Scientist: The binder covers a mostly helical surface and an adjoining glycine-rich loop on its target, a bacterial HPt domain-containing protein.

The target sequence is MNELKYDIKKIVEFLGGGIDETIIASLIGIFVSSVNDEFPAFAEAVAADDRSAIHKIGHKLKGSSANLGFEYFRKLCEDLEQHARNDLDFDYKAAFEQLGTEKQSIEEWFDSVKADYGL

The starting minibinder is MSRDRDRERRLARIRRRYIRLLLLAAQGFLRRNAGDRGARADEQYEELLQLVVDFAAELDDYDDPEELFAPFEALKEAFAEVAR

Predicted complex (target, then binder):
Amino acid sequence: MNELKYDIKKIVEFLGGGIDETIIASLIGIFVSSVNDEFPAFAEAVAADDRSAIHKIGHKLKGSSANLGFEYFRKLCEDLEQHARNDLDFDYKAAFEQLGTEKQSIEEWFDSVKADYGL
Amino acid sequence: MSRDRDRERRLARIRRRYIRLLLLAAQGFLRRNAGDRGARADEQYEELLQLVVDFAAELDDYDDPEELFAPFEALKEAFAEVAR
């Protein structure tokens, strides 16, 4: 078995324990759905160099991911958010492409495990 | 610099604690409805978890632990209403 990049048991531990893994799996499903709902607007904001929208959407997704321990996703959101907030020249397209890759990685991992939790 | 880092770590722990308390409440709802699951109970459960995701997204708007209390109390009331 390949080593998993993500692990629901580790997320339970990150949150302090005592939470059924099924609850965490359901929460991850809602998080993934929320990211998918926001991603078209985020992509449009990046393409248009809309700093206000990049800041706003990046901030939201940073907060959502932080409490599930998706640290690399959170960091990419933070980078996009902070550069846009400060109106800095930055390769927003490259950073957003990396965020898209990480989003896909989370989705593929979740798809591989969600059946274990009735999803 | 060190004080700022310590405050951020404390704030992050408080945020996680509030998220954990809401998830434990959702767990209690699920246990109370075990074996009697209908479409309404499934919708209520998803709504509870959506409230948690939305709250998690809002938590970075607050830089002071005392500012988290009122939003958290309001969310607990919303939880109770959804779970009714």
């Amino acid at each position: 078995m390949n080593e998993l990049k993500y692990d629901i048991k580790k997320i339970v531990e990150f949150l302090g324990g005592g939470i059924d893994e099924t609850i965490i799996a359901s929460l991850i499903g809602i998080f993934v759905s929320s990211v998918n709902d926001e991603f078209p607007a985020f992509a449009e904001a990046v393409a248009a160099d809309d700093r206000s929208a990049i800041h706003k959407i990046g901030h939201k997704l940073k907060g959502s991911s932080a409490n599930l321990g998706f640290e690399y996703f959170r960091k990419l959101c933070e980078d996009l958010e902070q550069h846009a907030r400060n109106d800095l020249d930055f390769d927003y397209k490259a950073a957003f492409e990396q965020l898209g890759t990480e989003k896909q990685s989370i989705e593929e991992w979740f798809d591989s495990v969600k059946a274990d939790y009735g999803l | 610099m060190s004080r700022d880092r310590d405050r951020e770590r404390r704030l992050a722990r408080i945020r996680r604690r509030y998220i954990r308390l809401l998830l434990l409440a959702a767990q209690g709802f699920l246990r109370r409805n075990a074996g009697d699951r209908g479409a309404r109970a499934d919708e209520q459960y998803e709504e509870l978890l959506q409230l948690v995701v939305d709250f998690a997204a809002e938590l970075d708007d607050y830089d002071d632990p005392e500012e988290l209390f009122a939003p958290f109390e309001a969310l607990k009331e919303a939880f109770a209403e959804v779970a009714r």

Colleague: The structures are computed rather than measured, so every effect on binding is a prediction.

Scientist: What happens with valine in place of the binder's Ile19 and glycine in place of Arg20?

Colleague: On the binder's first helix, Ile19 rests against target Asn67, while Arg20 lies against target Gly16 and hydrogen-bonds to the Gly17 backbone. Predicted affinity is lower. Valine touches target Leu15 and Asn67, but glycine only grazes the surface. Losing arginine's hold on the loop is a plausible cause, though the substitutions aren't separated.

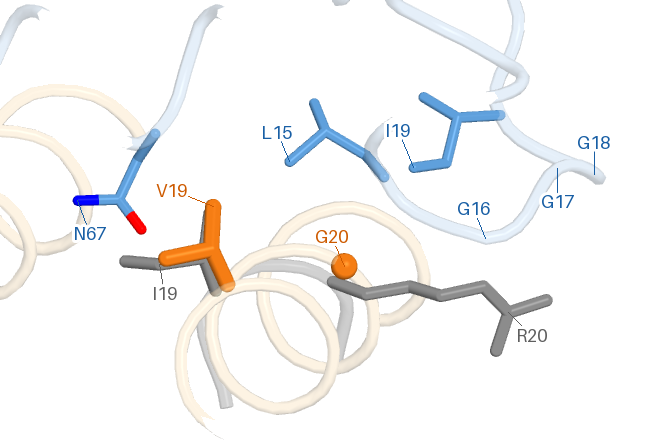
Glycine in place of Arg20 and valine in place of Ile19 near target Gly16, Gly17 and Asn67, with old side chains gray, new ones orange and target residues blue. Only one of the repeated predictions is pictured each time, with dashes for its possible hydrogen bonds; the description keeps to bonds found in a majority of the models.

Scientist: And aspartate in place of Glu46?

Colleague: Glu46, on the second helix, only brushes target Ile30. Predicted affinity is essentially unchanged, so the starting design remains the current lead. Aspartate brushes the same residue, and shortening such a peripheral side chain probably matters little.

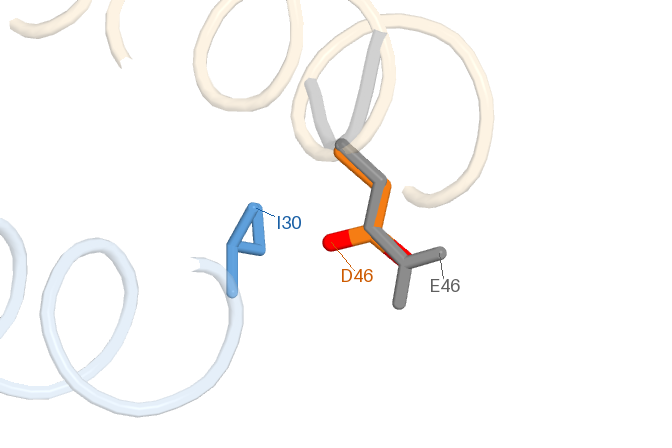
Aspartate in place of Glu46, beside target Ile30.

Scientist: What about valine in place of Leu30, arginine in place of Glu46 and glycine in place of Asp60?

Colleague: Leu30, on the first helix, grazes target Ile23, and Glu46 grazes target Ile30. Asp60, on the second, forms a salt bridge with target Lys62. This mutant outperforms the start in silico and becomes the current lead. Valine and arginine remain marginal, and glycine just reaches target His59. The bridge appears dispensable, but the contacts don't explain the gain.

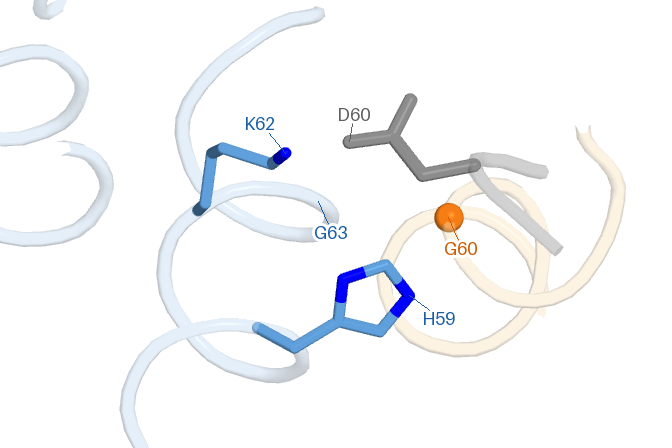
Glycine in place of Asp60, near target His59 and Lys62.

Scientist: How does leucine in place of Arg31 fare?

Colleague: Arg31, on the first helix, makes a salt bridge with Asp20 in the target loop. Predicted affinity is far lower, and no reliable bound arrangement emerges. Leucine cannot pair with a carboxylate, and since this is the only substitution, that charge pair probably helps anchor the binder.

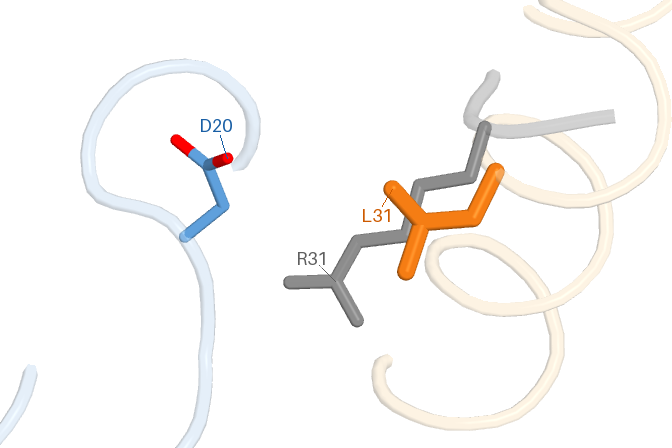
Leucine in place of Arg31, with target Asp20.

Scientist: Suppose we put isoleucine in place of Arg15, phenylalanine in place of Leu49 and glycine in place of Ala57?

Colleague: Arg15, on the first helix, skims target Asn67. On the second, Leu49 nestles against target Ser26, Leu27 and Ile30, and Ala57 meets target Lys60. The mutant underperforms badly in silico. Isoleucine stays peripheral, phenylalanine adds target Ile23, and glycine makes only glancing contacts, while binder Tyr45 loses its packing against target Ser26. The ring may crowd its neighbor, or glycine may loosen the helix.

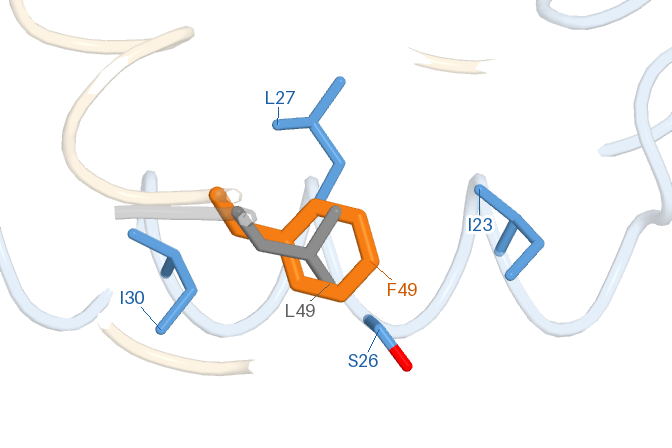
Phenylalanine in place of Leu49, among target Ile23, Ser26, Leu27 and Ile30.

Scientist: What of threonine in place of Gln27 and aspartate in place of Leu49?

Colleague: Gln27, on the first helix, hydrogen-bonds to the backbone of target Gly18 and Asp20 and leans on Asp20 and Ile23. Leu49 covers target Leu27 and Ile30. Predicted affinity is much lower, and the binder's placement is uncertain. Threonine is probably too short to reach the loop, and burying aspartate against hydrophobic residues should be costly.

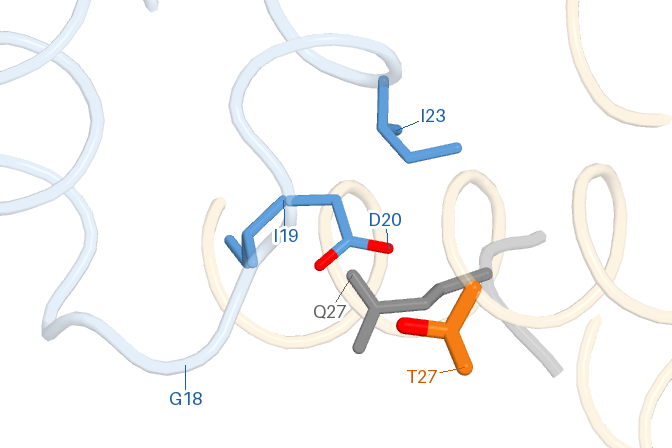
Threonine in place of Gln27, laid onto the earlier design's pose near target Gly18, Asp20 and Ile23.

Scientist: And threonine in place of Gln27 with leucine in place of Val53?

Colleague: Gln27 holds the loop backbone, and Val53, on the second helix, touches target Leu27, Ile30 and Phe31. In silico, this pair underperforms by a wide margin. Threonine loses the hydrogen bonds, and binder Arg31 loses its salt bridge. Leucine trades target Leu27 for Ser64. A loosened grip on the loop could explain it, though either substitution may contribute.

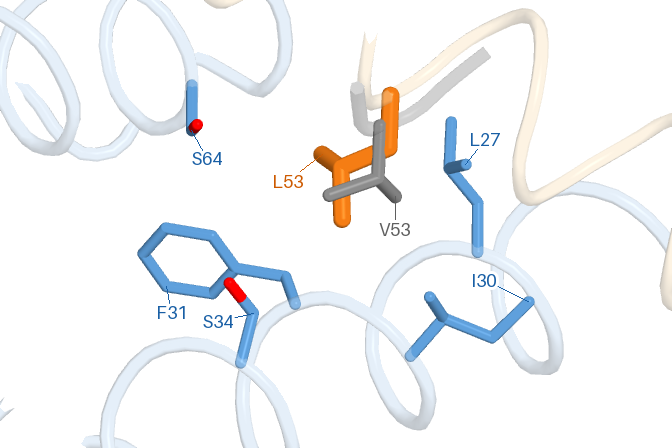
Leucine in place of Val53, near target Leu27, Ile30, Phe31 and Ser64.

Scientist: What comes of histidine in place of Arg20 and methionine in place of Ala57?

Colleague: In the current lead, Arg20 hydrogen-bonds to the backbone of target Leu15, Gly16 and Gly17, and Ala57 touches target Lys60. Predicted affinity is lower. Histidine lies along the loop but bonds only to Gly17, while methionine adds target Ser34 and Ser64. The extra packing may not repay the lost hydrogen bonds.

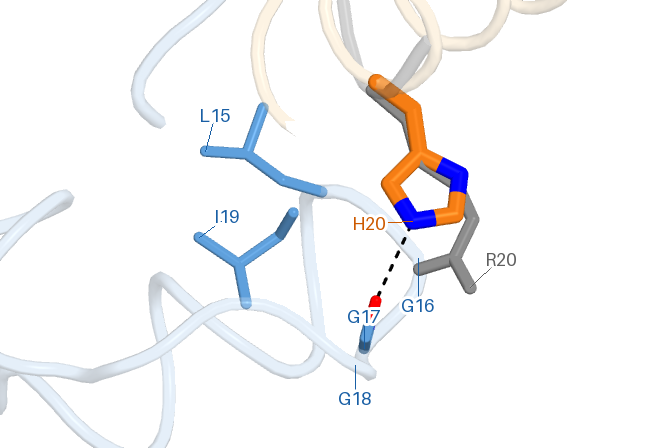
Histidine in place of Arg20, beside target Leu15, Gly16, Gly17 and Ile19.

Scientist: How about isoleucine in place of Ala26?

Colleague: Ala26, on the first helix, has no lasting contact with the target. Predicted affinity is higher, so isoleucine joins the current lead. It only brushes target Ile23, while binder Leu24 and Val53 lose contact with target Ile19 and Leu27, respectively. The contacts offer no clear explanation.

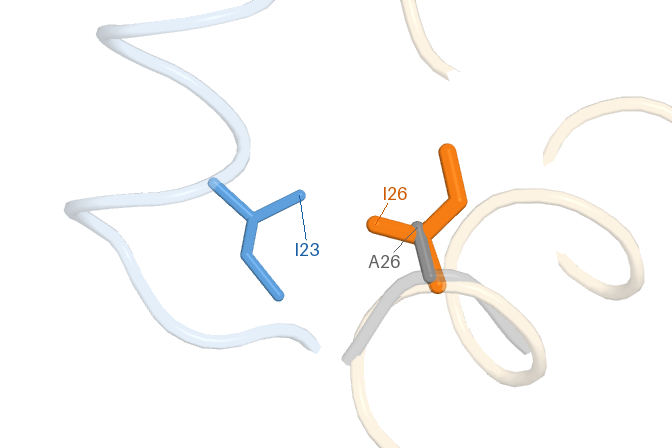
Isoleucine in place of Ala26, near target Ile23.

Scientist: And phenylalanine in place of Leu23 with isoleucine in place of Gln27?

Colleague: Leu23, on the first helix, sits against target Ile19 and Leu27, and Gln27 bonds to the loop backbone. The mutant greatly underperforms the current lead in silico, with no dependable docking position. Isoleucine's side chain cannot hydrogen-bond, and phenylalanine may be too bulky for leucine's space.

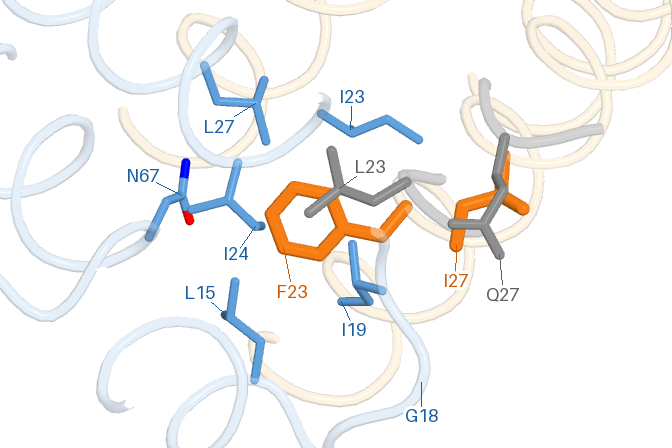
Phenylalanine in place of Leu23 and isoleucine in place of Gln27, with target Gly18, Ile19, Ile23 and Leu27.

Scientist: What about tyrosine in place of Arg20, histidine in place of Gln27 and leucine in place of Tyr45?

Colleague: Arg20 and Gln27 hydrogen-bond to the target loop, and Tyr45, on the second helix, to target Ser26. Here predicted affinity is lower. The new tyrosine keeps a bond to target Gly17, histidine touches target Asp20 and Ile23 without glutamine's bonds, and leucine has no persistent contact. The first helix gains hydrophobic contacts, which apparently don't make up for the polar ones lost.

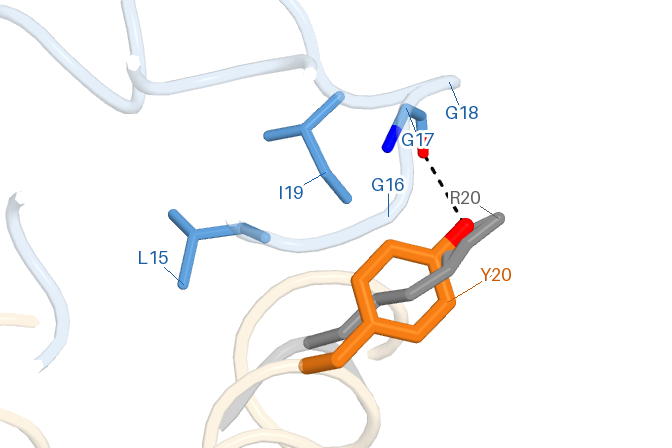
Tyrosine in place of Arg20, beside target Leu15, Gly16, Gly17 and Ile19.

Scientist: What does proline in place of Gln27 do, together with arginine in place of Val52?

Colleague: Gln27 bonds to the target loop, and Val52, on the second helix, rests on target Leu27. Predicted affinity is far lower, with no trustworthy complex. Proline probably disrupts the helix as well as removing the bonds, and arginine would bring charge to a hydrophobic patch. Neither is kept.

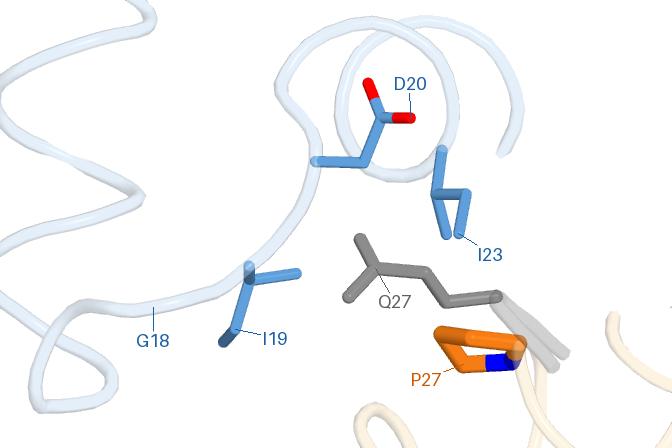
Proline in place of Gln27, with target Gly18, Asp20 and Ile23.

Scientist: Suppose we put asparagine in place of Gly60 and alanine in place of Pro71?

Colleague: Gly60 skims target His59, and Pro71, on the third helix, has no stable target contact. The mutant outperforms the current lead in silico, and both substitutions carry forward. Neither new residue steadily engages the target, but binder Ile19 gains target Leu15, binder Val53 regains target Leu27, and binder Ala56 makes a backbone hydrogen bond to target Asn67. Glycine and proline both disfavor helices, so replacing them may steady the fold.

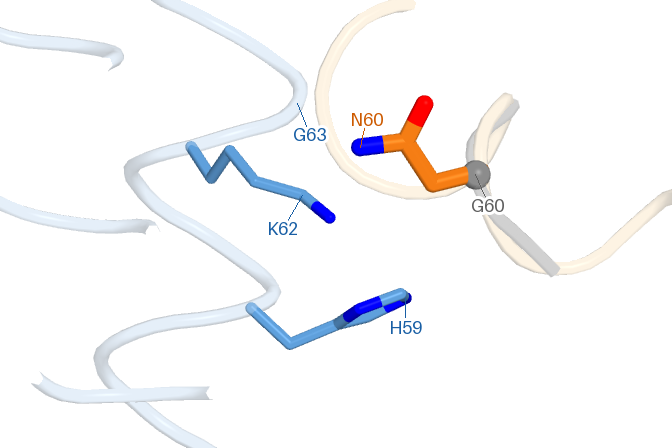
Asparagine in place of Gly60, near target His59, Lys62 and Gly63.

Scientist: What about glycine in place of Arg20, leucine in place of Phe55 and serine in place of Asn60?

Colleague: Arg20 bonds to the backbone of target Gly16 and Gly17, while Phe55 and Asn60, on the second helix, lack steady target contacts. The mutant underperforms in silico. Glycine and serine only graze the target, and leucine stays unengaged. The binder's Arg31 bridge and Ala56 bond also disappear. Again, releasing the loop is a likely contributor.

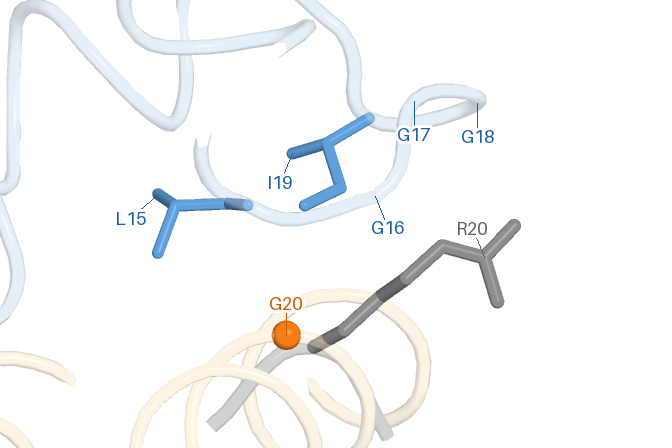
Glycine in place of Arg20, near target Leu15, Gly16, Gly17 and Ile19.

Scientist: And tyrosine in place of Arg20, methionine in place of Gln50 and leucine in place of Ala57?

Colleague: Arg20 holds the loop. On the second helix, Gln50 touches target Ile30, and Ala57 target Lys60 and Ser64. Predicted affinity is much lower. Methionine and leucine keep those contacts, but tyrosine bonds only to target Gly17, and binder Val53 loses target Leu27 and Phe31. The added bulk may shift the helix.

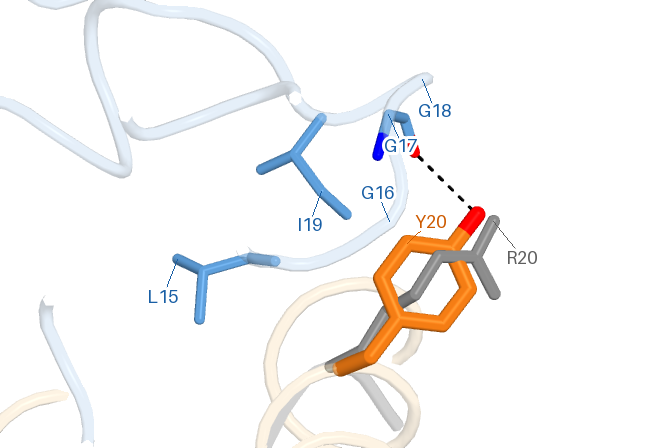
Tyrosine in place of Arg20, along target Leu15 through Ile19.

Scientist: What of isoleucine in place of Gln50 and histidine in place of both Val53 and Ala57?

Colleague: Gln50 meets target Ile30, Val53 target Leu27, Ile30 and Phe31, and Ala57 target Lys60 and Ser64. This combination underperforms in silico. Most of those contacts persist, but His53 trades target Leu27 for a hydrogen bond to Ser34, and binder Ala56 loses its bond. A polar ring may suit this hydrophobic patch poorly.

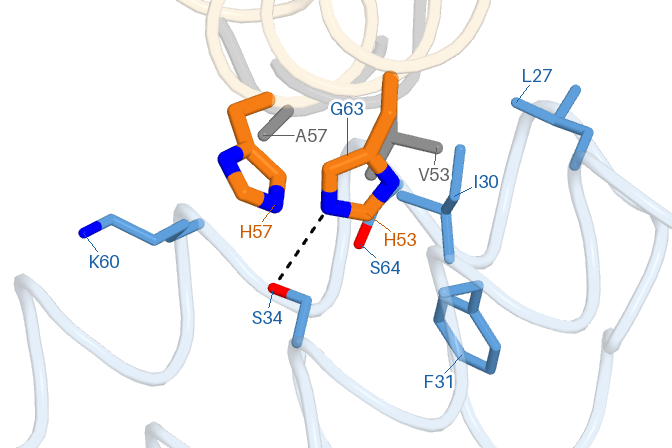
Histidine in place of Val53 and Ala57, near target Leu27, Phe31, Ser34 and Lys60.

Scientist: How about glutamate in place of Arg31 and serine in place of Leu48?

Colleague: Arg31 pairs with target Asp20, while Leu48, on the second helix, has no regular target contact. Predicted affinity is lower, and neither replacement holds on to the target. Glutamate removes the bridge and may repel Asp20, though serine could also weaken the fold.

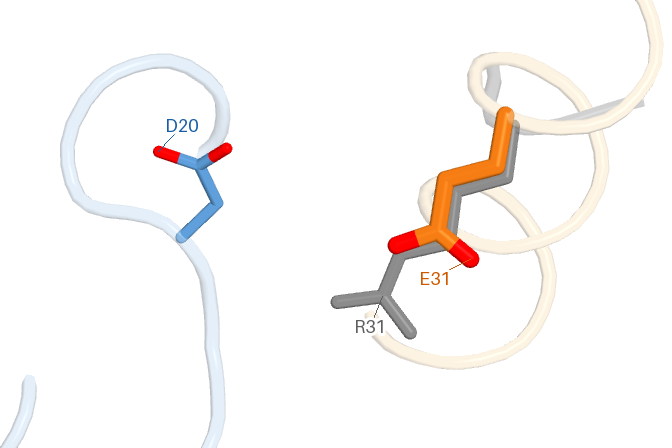
Glutamate in place of Arg31, with target Asp20.

Scientist: Which design comes out best overall?

Colleague: The one carrying Ile26, Val30, Arg46, Asn60 and Ala71, whose predicted affinity is far higher than the start's and whose interface is confidently modeled.

Its sequence is MSRDRDRERRLARIRRRYIRLLLLAIQGFVRRNAGDRGARADEQYRELLQLVVDFAAELNDYDDPEELFAAFEALKEAFAEVAR

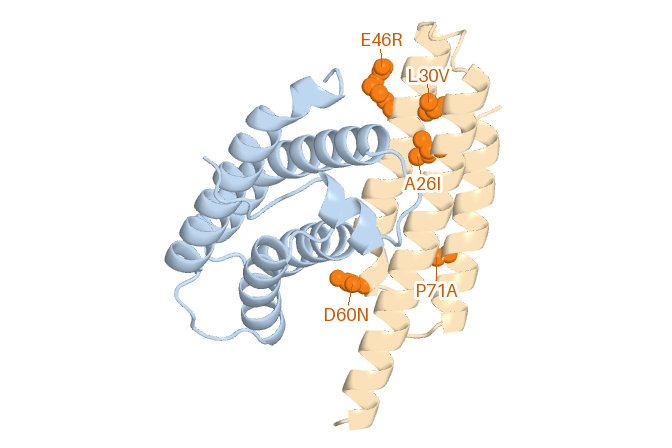
The whole final complex, with the target pale blue, the binder pale orange and side chains that differ from the start as orange spheres.

Scientist: So what does this target want from a binder?

Colleague: The predictions favor long polar side chains along the target loop: binder Arg20 and Gln27 for backbone hydrogen bonds, and Arg31 to pair with target Asp20. They favor aliphatic residues at binder positions 23, 49, 52 and 53 over the patch around target Leu27, tyrosine at 45 beside target Ser26, and alanine at 57. Of these, only Arg31 is changed alone, so the others are less certain. The gains come from outside that core, perhaps partly through steadier helices. The predictions argue against giving up the loop bonds, putting charge or bulky rings on the hydrophobic patch, and placing glycine or proline at these key positions.